# A minibinder for a DUF1491 family protein, edit by edit

The surface this binder covers runs from one helix of the target, across a few strands and loops, to a second helix. It mixes exposed hydrophobic side chains with charged ones. The target is a DUF1491 family protein from Alphaproteobacteria, or possibly one domain of it. The binder has 63 residues, forming two helices and a tail.

Target sequence: MSEARLKAEIWVKALMRRAWSQNVPALLMRRGEDSAGAVIIKMNGGPGSRTVIYARGLLADGRWGWRRASGKDALDDLEAHAYVERQVRFDSDLWVVEIEASDLTQFVDDPVEG

Starting binder: ELTDEEYLKIAKKVVKELKKRIKLYEKAPGKKGAKSLIKILKKNKKYIERRIKKQDFDDLPFN

Co-folded model of the target and the binder:
């Protein structure tokens, strides 16, 4: 809901600024379509950590929010990159943001499953 | 809220970590996906380095 009220570019900038304001690195891995491009978020906990990939979708409890998209609990860096490249081939409008943290709930307002 | 000085400190740290991450994958260039990931990481590193030099923090990479 809050994501749908802003243009995608503005929402992505706000997400990245929110992470940086908490001393958490955020990188733009891929620029998507400015107005309505969907967003994939890579949560990478840093060196030695594995990456969890989130996308918007229907959660188990019926709410619309952020769910794990990768099919495994966590991926190494290259596995995560390959997964994202596959998603972009199906939807070229996607934004991809990487946040160097483990807890997505600190950066988004919608429910998070996983 | 972070000041420009606080962003600068974080940005310098991020550049150092990106350099290490890029070097990791340059040592193993035959792994599938490493080349494209290196390219993305280098673009982010260059963008952040430019912002450090110009102290301009309001834009996204890949403009």
């Amino acid at each position: 809901m809050s994501e749908a009220r802003l243009k995608a570019e503005i929402w992505v900038k706000a997400l990245m600024r929110r992470a940086w304001s908490q001393n958490v690195p955020a990188l733009l891995m891929r620029r998507g379509e400015d107005s309505a491009g969907a967003v994939i978020i890579k949560m990478n906990g840093g060196p030695g950590s594995r990456t969890v990939i989130y996308a918007r979708g229907l959660l188990a409890d019926g709410r619309w929010g952020w769910r794990r998209a990768s099919g495994k609990d966590a991926l190494d860096d290259l596995e995560a990159h390959a997964y994202v490249e596959r998603q972009v081939r199906f939807d070229s409008d996607l934004w991809v943001v990487e946040i160097e943290a483990s807890d997505l709930t600190q950066f988004v307002d919608d429910p998070v499953e996983g | 809220e972070l000041t420009d000085e606080e962003y600068l400190k974080i940005a310098k740290k991020v550049v150092k970590e990106l350099k290490k991450r890029i070097k990791l994958y340059e040592k193993a260039p035959g792994k599938k996906g490493a080349k494209s990931l290196i390219k993305i990481l280098k673009k982010n590193k260059k963008y952040i380095e430019r912002r450090i030099k110009k102290q301009d923090f309001d834009d996204l990479p890949f403009n």

Nothing here is measured: the structures are computed, and each outcome reflects how a structure prediction model scores the variant's interface. A script picks the edits, always in the binder, and each variant is built on and compared with the best design so far.

## The two helices and their partners

What happens with leucine 18 to phenylalanine, arginine 21 to alanine, glycine 33 to phenylalanine and serine 36 to glutamate?

Result: a large predicted loss. The model cannot place this binder reliably. Arg21 normally forms salt bridges with the target's Asp77 and Glu98, which alanine cannot make. Glu36 would also bring a negative charge toward the target's Glu85, so several causes are plausible.

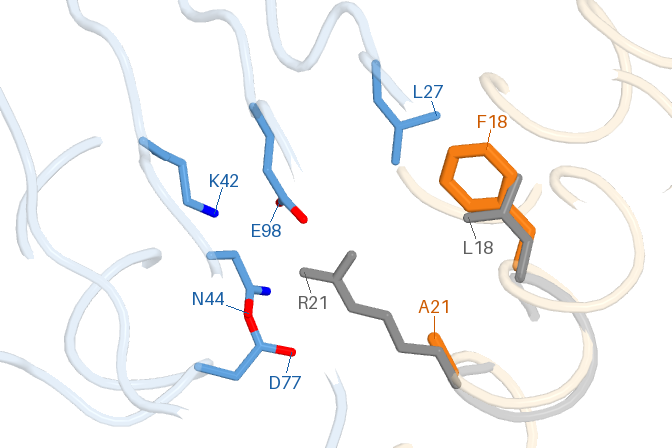
Arginine 21 to alanine and leucine 18 to phenylalanine, laid onto the earlier pose, with old side chains gray, new ones orange and the target's Leu27, Asp77 and Glu98 blue. Only one of the repeated predictions is pictured each time, with dashes for its possible hydrogen bonds; some don't hold up in repeat predictions, and the text doesn't count them.

How about leucine 37 to glutamine, leucine 41 to glutamine, asparagine 44 to alanine and arginine 51 to serine?

Result: the variant comes out far behind in the prediction. The glutamines hydrogen-bond to the target's Glu98 and Glu100, but Ala44 cannot keep asparagine's bond to the backbone of target Leu28. The binder shifts, losing contacts around the target's Trp20. New hydrogen bonds need not mean a better fit.

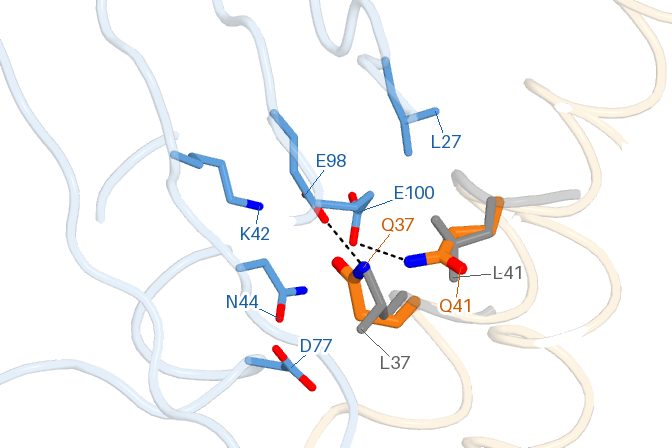
Leucines 37 and 41 to glutamine near target Glu98 and Glu100, with the old binder laid onto the new pose.

Do leucine 2 to methionine and leucine 18 to isoleucine make a difference?

Result: both are predicted to be tolerated, with the rank about unchanged. Met2 still rests on the target's Trp20 and Ser21, and Ile18 on its Leu27. Similar hydrophobic side chains seem able to do the same jobs.

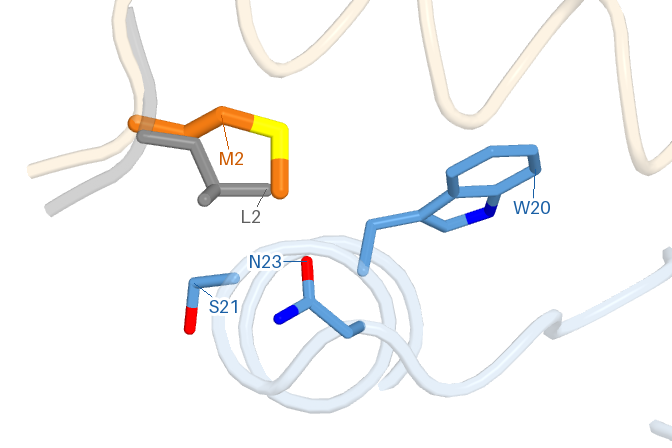
Leucine 2 to methionine beside target Trp20, Ser21 and Asn23.

What about arginine 21 to asparagine, serine 36 to threonine, asparagine 44 to methionine and arginine 51 to aspartate?

Result: this variant ranks far lower, and its placement is uncertain. Asn21 lacks arginine's reach and charge, while the Met44 side chain cannot replace asparagine's hydrogen bond. Losing both polar anchors may explain the drop.

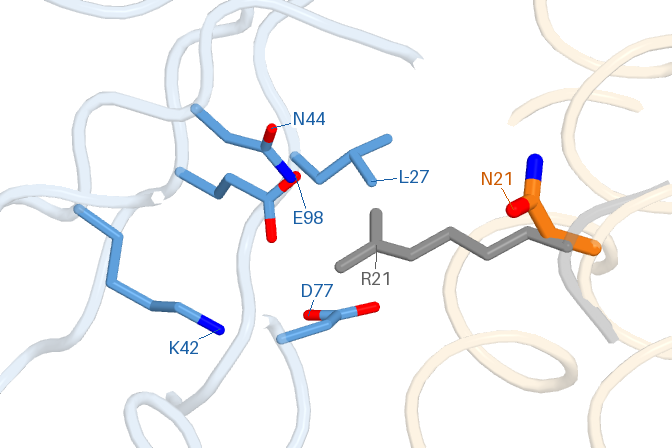
Arginine 21 to asparagine near target Asp77 and Glu98, laid onto the earlier pose.

## The tail and the helices around it

How do alanine 11 to glycine and proline 61 to phenylalanine fare?

Result: a predicted gain, making this the best design so far. Gly11 nearly loses touch with the target's Trp20. Where Pro61 lay against target Leu28, Phe61 covers Met16, Arg17 and Trp20, and the binder's Phe62 picks up target Glu9, Val12 and Trp95. An aromatic ring plausibly suits this broad patch, though the two edits are not separated.

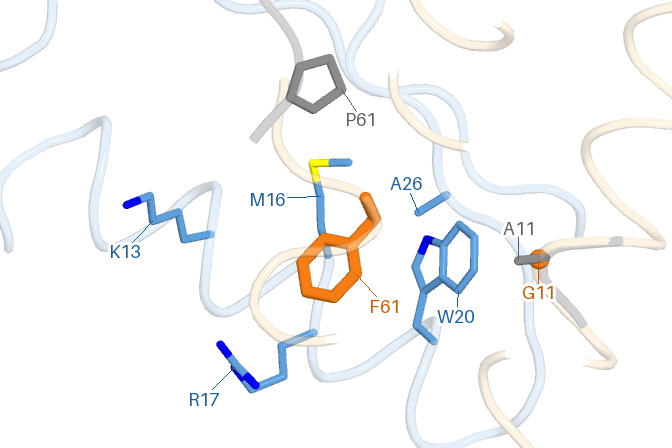
Proline 61 to phenylalanine and alanine 11 to glycine near target Met16, Arg17 and Trp20, with the old binder laid onto the new pose.

What comes of isoleucine 10 to valine, glutamate 17 to aspartate, leucine 18 to phenylalanine and leucine 60 to isoleucine?

Result: the variant is inferior by the score. The smaller Val10 keeps the target's Trp20, Asn23 and Pro25 but lets go of Val24. Asp17 leaves a negative charge beside target Glu100, and the other two positions keep their partners. These contacts offer no clear cause.

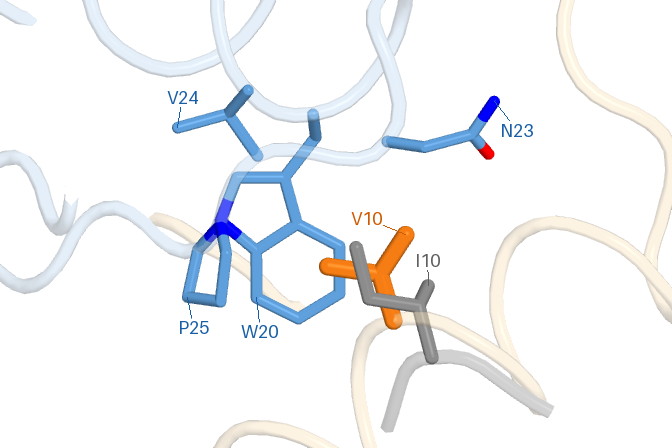
Isoleucine 10 to valine beside target Trp20, Asn23, Val24 and Pro25.

What if the edits are arginine 21 to threonine, tyrosine 25 to methionine, serine 36 to threonine and phenylalanine 61 to methionine?

Result: together they are predicted to be very damaging. Thr36 and Met61 preserve their predecessors' contacts. However, Thr21 loses both salt bridges and Met25 loses tyrosine's hydrogen bond to target Asp77. Leaving that acidic patch without partners is a likely cause.

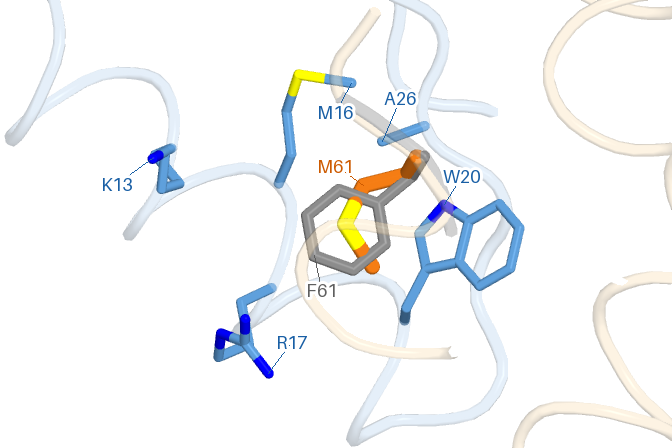
Phenylalanine 61 to methionine beside target Met16, Arg17 and Trp20.

How does the tail take phenylalanine 61 to proline and phenylalanine 62 to proline?

Result: it comes out behind in the prediction. Pro61 returns to the target's Leu28, while Pro62 has no lasting partner in place of phenylalanine's broad contact. Removing both rings probably leaves too little to cover the target's helix.

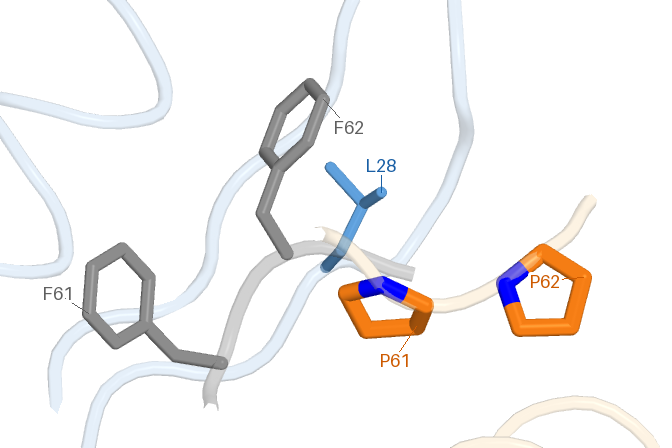
Phenylalanines 61 and 62 to proline near target Leu28, with the old binder laid onto the new pose.

## The second helix and the two ends

Where do leucine 37 to tyrosine and asparagine 44 to tyrosine lead?

Result: to a large predicted loss. Tyr37 adds the target's Asp77 and Leu78 to its contact with His81, and Tyr44 retains the bond to target Leu28. Yet the binder's first helix and nearby loop lose contacts with target Ser21, Asn23 and Pro25. The bulkier rings may disturb how the whole binder sits.

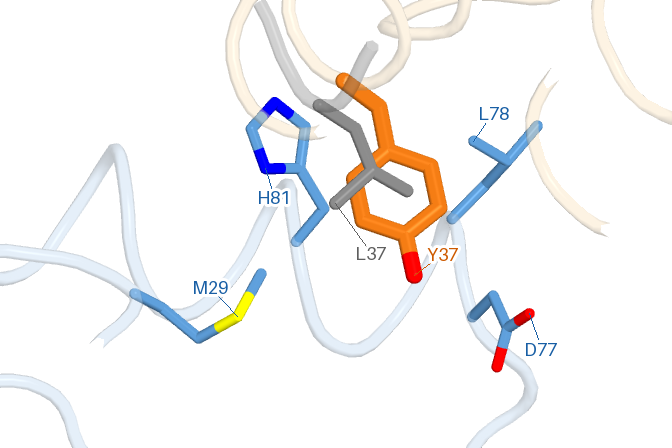
Leucine 37 to tyrosine near target Asp77, Leu78 and His81.

What follows from leucine 2 to aspartate, tyrosine 7 to alanine, asparagine 44 to aspartate and phenylalanine 61 to valine?

Result: the variant is far inferior by the score, with no dependable placement. Three edits shrink or charge side chains that lay against the target's Trp20 and Ser21. Asp44 also lacks asparagine's hydrogen-bond donor. No single edit can be blamed.

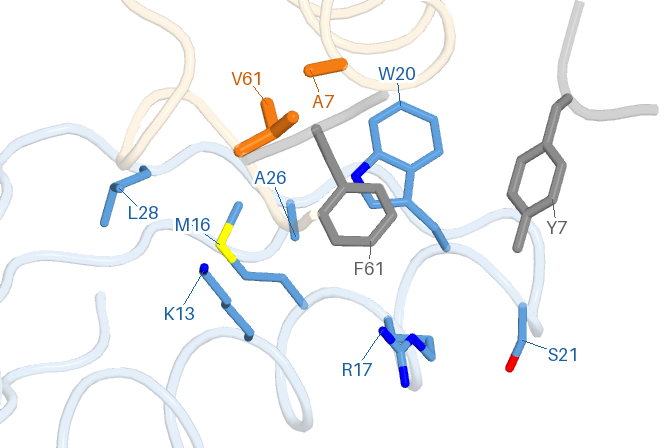
Phenylalanine 61 to valine and tyrosine 7 to alanine near target Met16, Arg17 and Trp20.

## The target's Asn23 loop and His81 helix

How do isoleucine 10 to phenylalanine, alanine 34 to lysine, serine 36 to valine and asparagine 63 to aspartate compare?

Result: the prediction is essentially level. Phe10 keeps isoleucine's partners, Lys34 leans on target Leu78, and Asp63 bonds through its backbone to target Arg31. Val36 trades hydrogen bonds with the target's His81 and Glu85 for packing against His81, suggesting those bonds are dispensable in this setting.

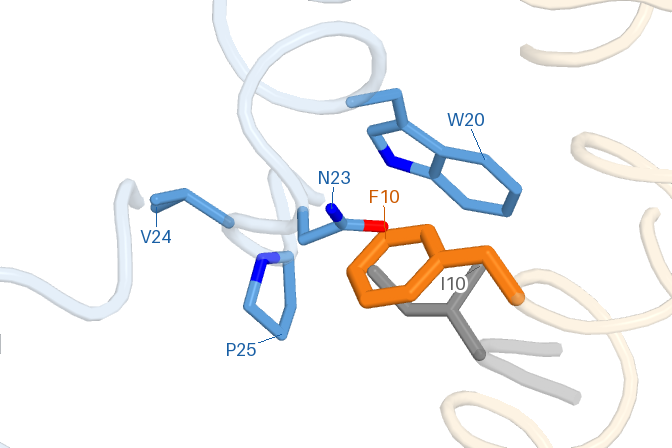
Isoleucine 10 to phenylalanine beside target Trp20, Asn23, Val24 and Pro25.

And isoleucine 10 to glutamine, leucine 18 to methionine, serine 36 to isoleucine and aspartate 58 to lysine?

Result: this one ranks much lower. Gln10 hydrogen-bonds to target Asn23 but gives up Val24 and Pro25. Met18 keeps target Leu27, and Ile36 packs much as valine does. Lys58 brings a positive charge toward target Arg17, whose salt bridge with binder Asp59 disappears. A polar group on the hydrophobic patch at position 10 is one possible cost.

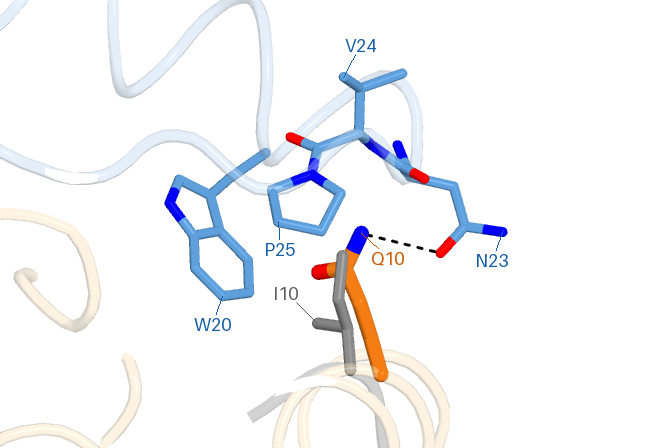
Isoleucine 10 to glutamine beside target Trp20, Asn23 and Pro25.

What do isoleucine 10 to leucine, glutamate 17 to glutamine, lysine 31 to leucine and aspartate 59 to asparagine bring?

Result: the set is predicted to be advantageous and becomes the best design so far. Leu10 covers the target's Trp20, Asn23 and Pro25. Gln17 removes a like charge beside target Glu100, and Leu31 gives target Leu78 a fully hydrophobic neighbor. These changes may outweigh the salt bridge to target Arg17 that Asn59 gives up.

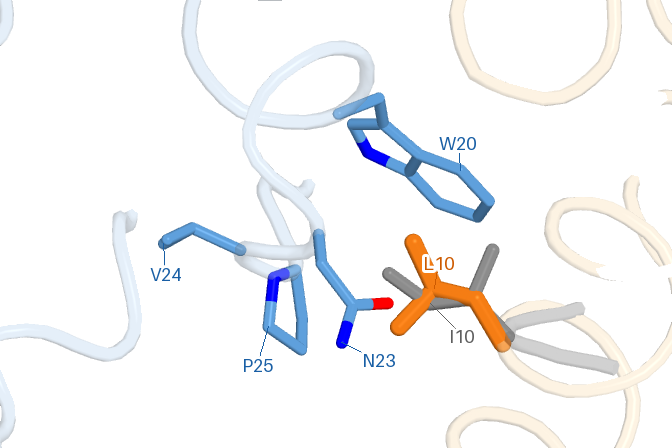
Isoleucine 10 to leucine beside target Trp20, Asn23 and Pro25.

## The target's strands and the binder's tail

What is the effect of isoleucine 40 to lysine and leucine 41 to tyrosine?

Result: a predicted loss. Lys40 stays on target Met29 and bonds to its backbone. Tyr41, whose predecessor only grazed Met29, reaches target Leu27 and bonds to Glu98. Meanwhile the binder's Arg21 trades target Asp77 for Glu100, and its Ser36 loses Glu85. The new contacts may come at the expense of better ones.

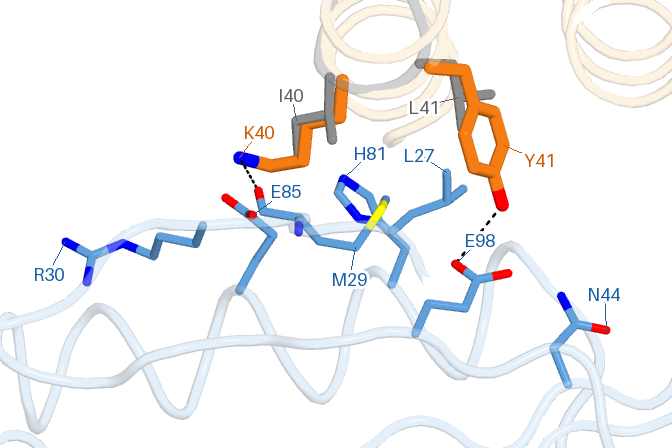
Isoleucine 40 to lysine and leucine 41 to tyrosine near target Leu27, Met29 and Glu98.

How about tyrosine 7 to serine, leucine 41 to phenylalanine, phenylalanine 62 to proline and asparagine 63 to glutamine?

Result: the variant comes out ahead in the prediction and is now the best design so far. Ser7 gives up the target's Trp20 and Ser21, while Pro62 settles on Met16 and Trp20, and Gln63 on Lys13. Phe41 reaches target Leu27, with no hydroxyl to compete for Glu98. The binder's Gln17 also gains a hydrogen bond to target Glu100. Proline at 62 seems workable with Phe61 still present, though the credit cannot be divided.

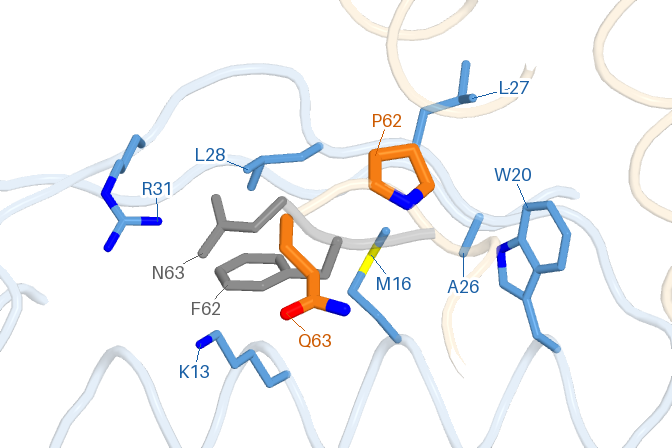
Phenylalanine 62 to proline and asparagine 63 to glutamine near target Lys13, Met16 and Trp20.

What happens with leucine 60 to histidine and phenylalanine 61 to tyrosine?

Result: the pair ranks lower. His60 keeps the target's Trp20 and adds Ser21, but Tyr61 retains only Trp20, losing Lys13, Met16 and Arg17. The binder's Phe41 also leaves target Leu27. More polar side chains appear to fit the tail's patch less well.

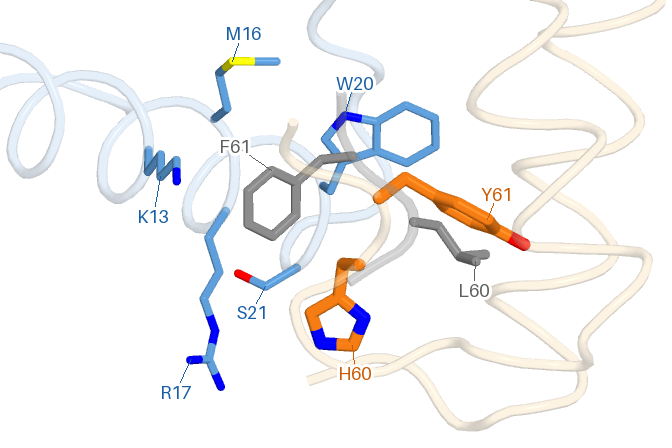
Phenylalanine 61 to tyrosine and leucine 60 to histidine near target Met16, Arg17 and Trp20.

What about tyrosine 25 to methionine and phenylalanine 61 to methionine?

Result: the prediction hardly moves, and the edits are not kept. Met61 retains all of phenylalanine's partners. Met25 stays on target Leu78 but loses Asp77. Both edits also appear in the large loss involving Thr21, so their tolerance here points toward Arg21 as the costly removal there, although the backgrounds differ.

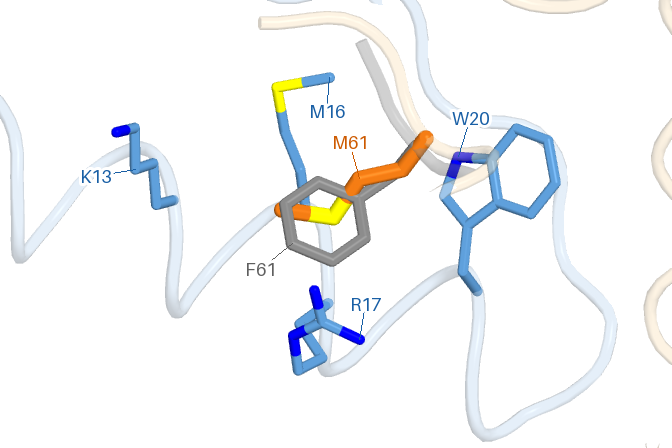
Phenylalanine 61 to methionine beside target Lys13, Met16, Arg17 and Trp20.

## What this target wants

The best design overall is the variant that introduces Ser7, Phe41, Pro62 and Gln63. It also carries Gly11, Phe61, Leu10, Gln17, Leu31 and Asn59. It ranks far above the start, and its interface is predicted with confidence.

Final binder: ELTDEESLKLGKKVVKQLKKRIKLYEKAPGLKGAKSLIKIFKKNKKYIERRIKKQDFDNLFPQ

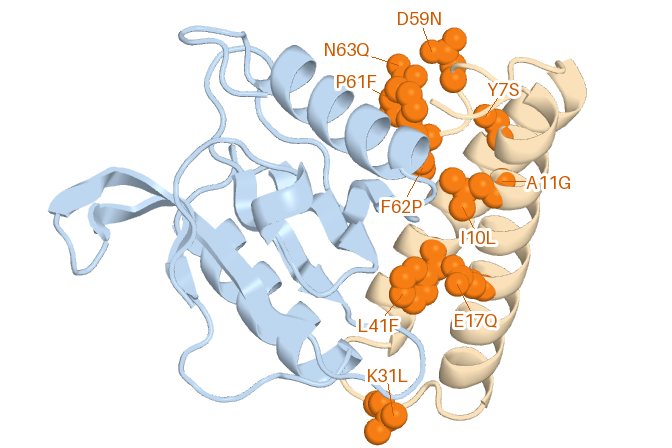
The final complex, with the target pale blue, the binder pale orange and side chains that differ from the start as orange spheres.

The predictions favor hydrophobic cover around the target's Trp20, supplied by binder Leu10, Val14, Ile48, Leu60 and phenylalanine or methionine at 61. Along the target's Leu27 and Met29, they favor nonpolar side chains at binder positions 18, 40 and 41. Leucines at 31 and 37 cover the target's Leu78 and His81.

The favored polar contacts are binder Arg21 with target Asp77 and Glu98, binder Asn44 with the backbone of target Leu28, and a neutral Gln17 facing target Glu100. Every variant replacing Arg21, Leu37 or Asn44 shows a large predicted loss, though always alongside other edits. The predictions therefore argue for keeping those three, and for avoiding polar side chains at 10, 40, 41, 60 and 61, even when they offer a new hydrogen bond.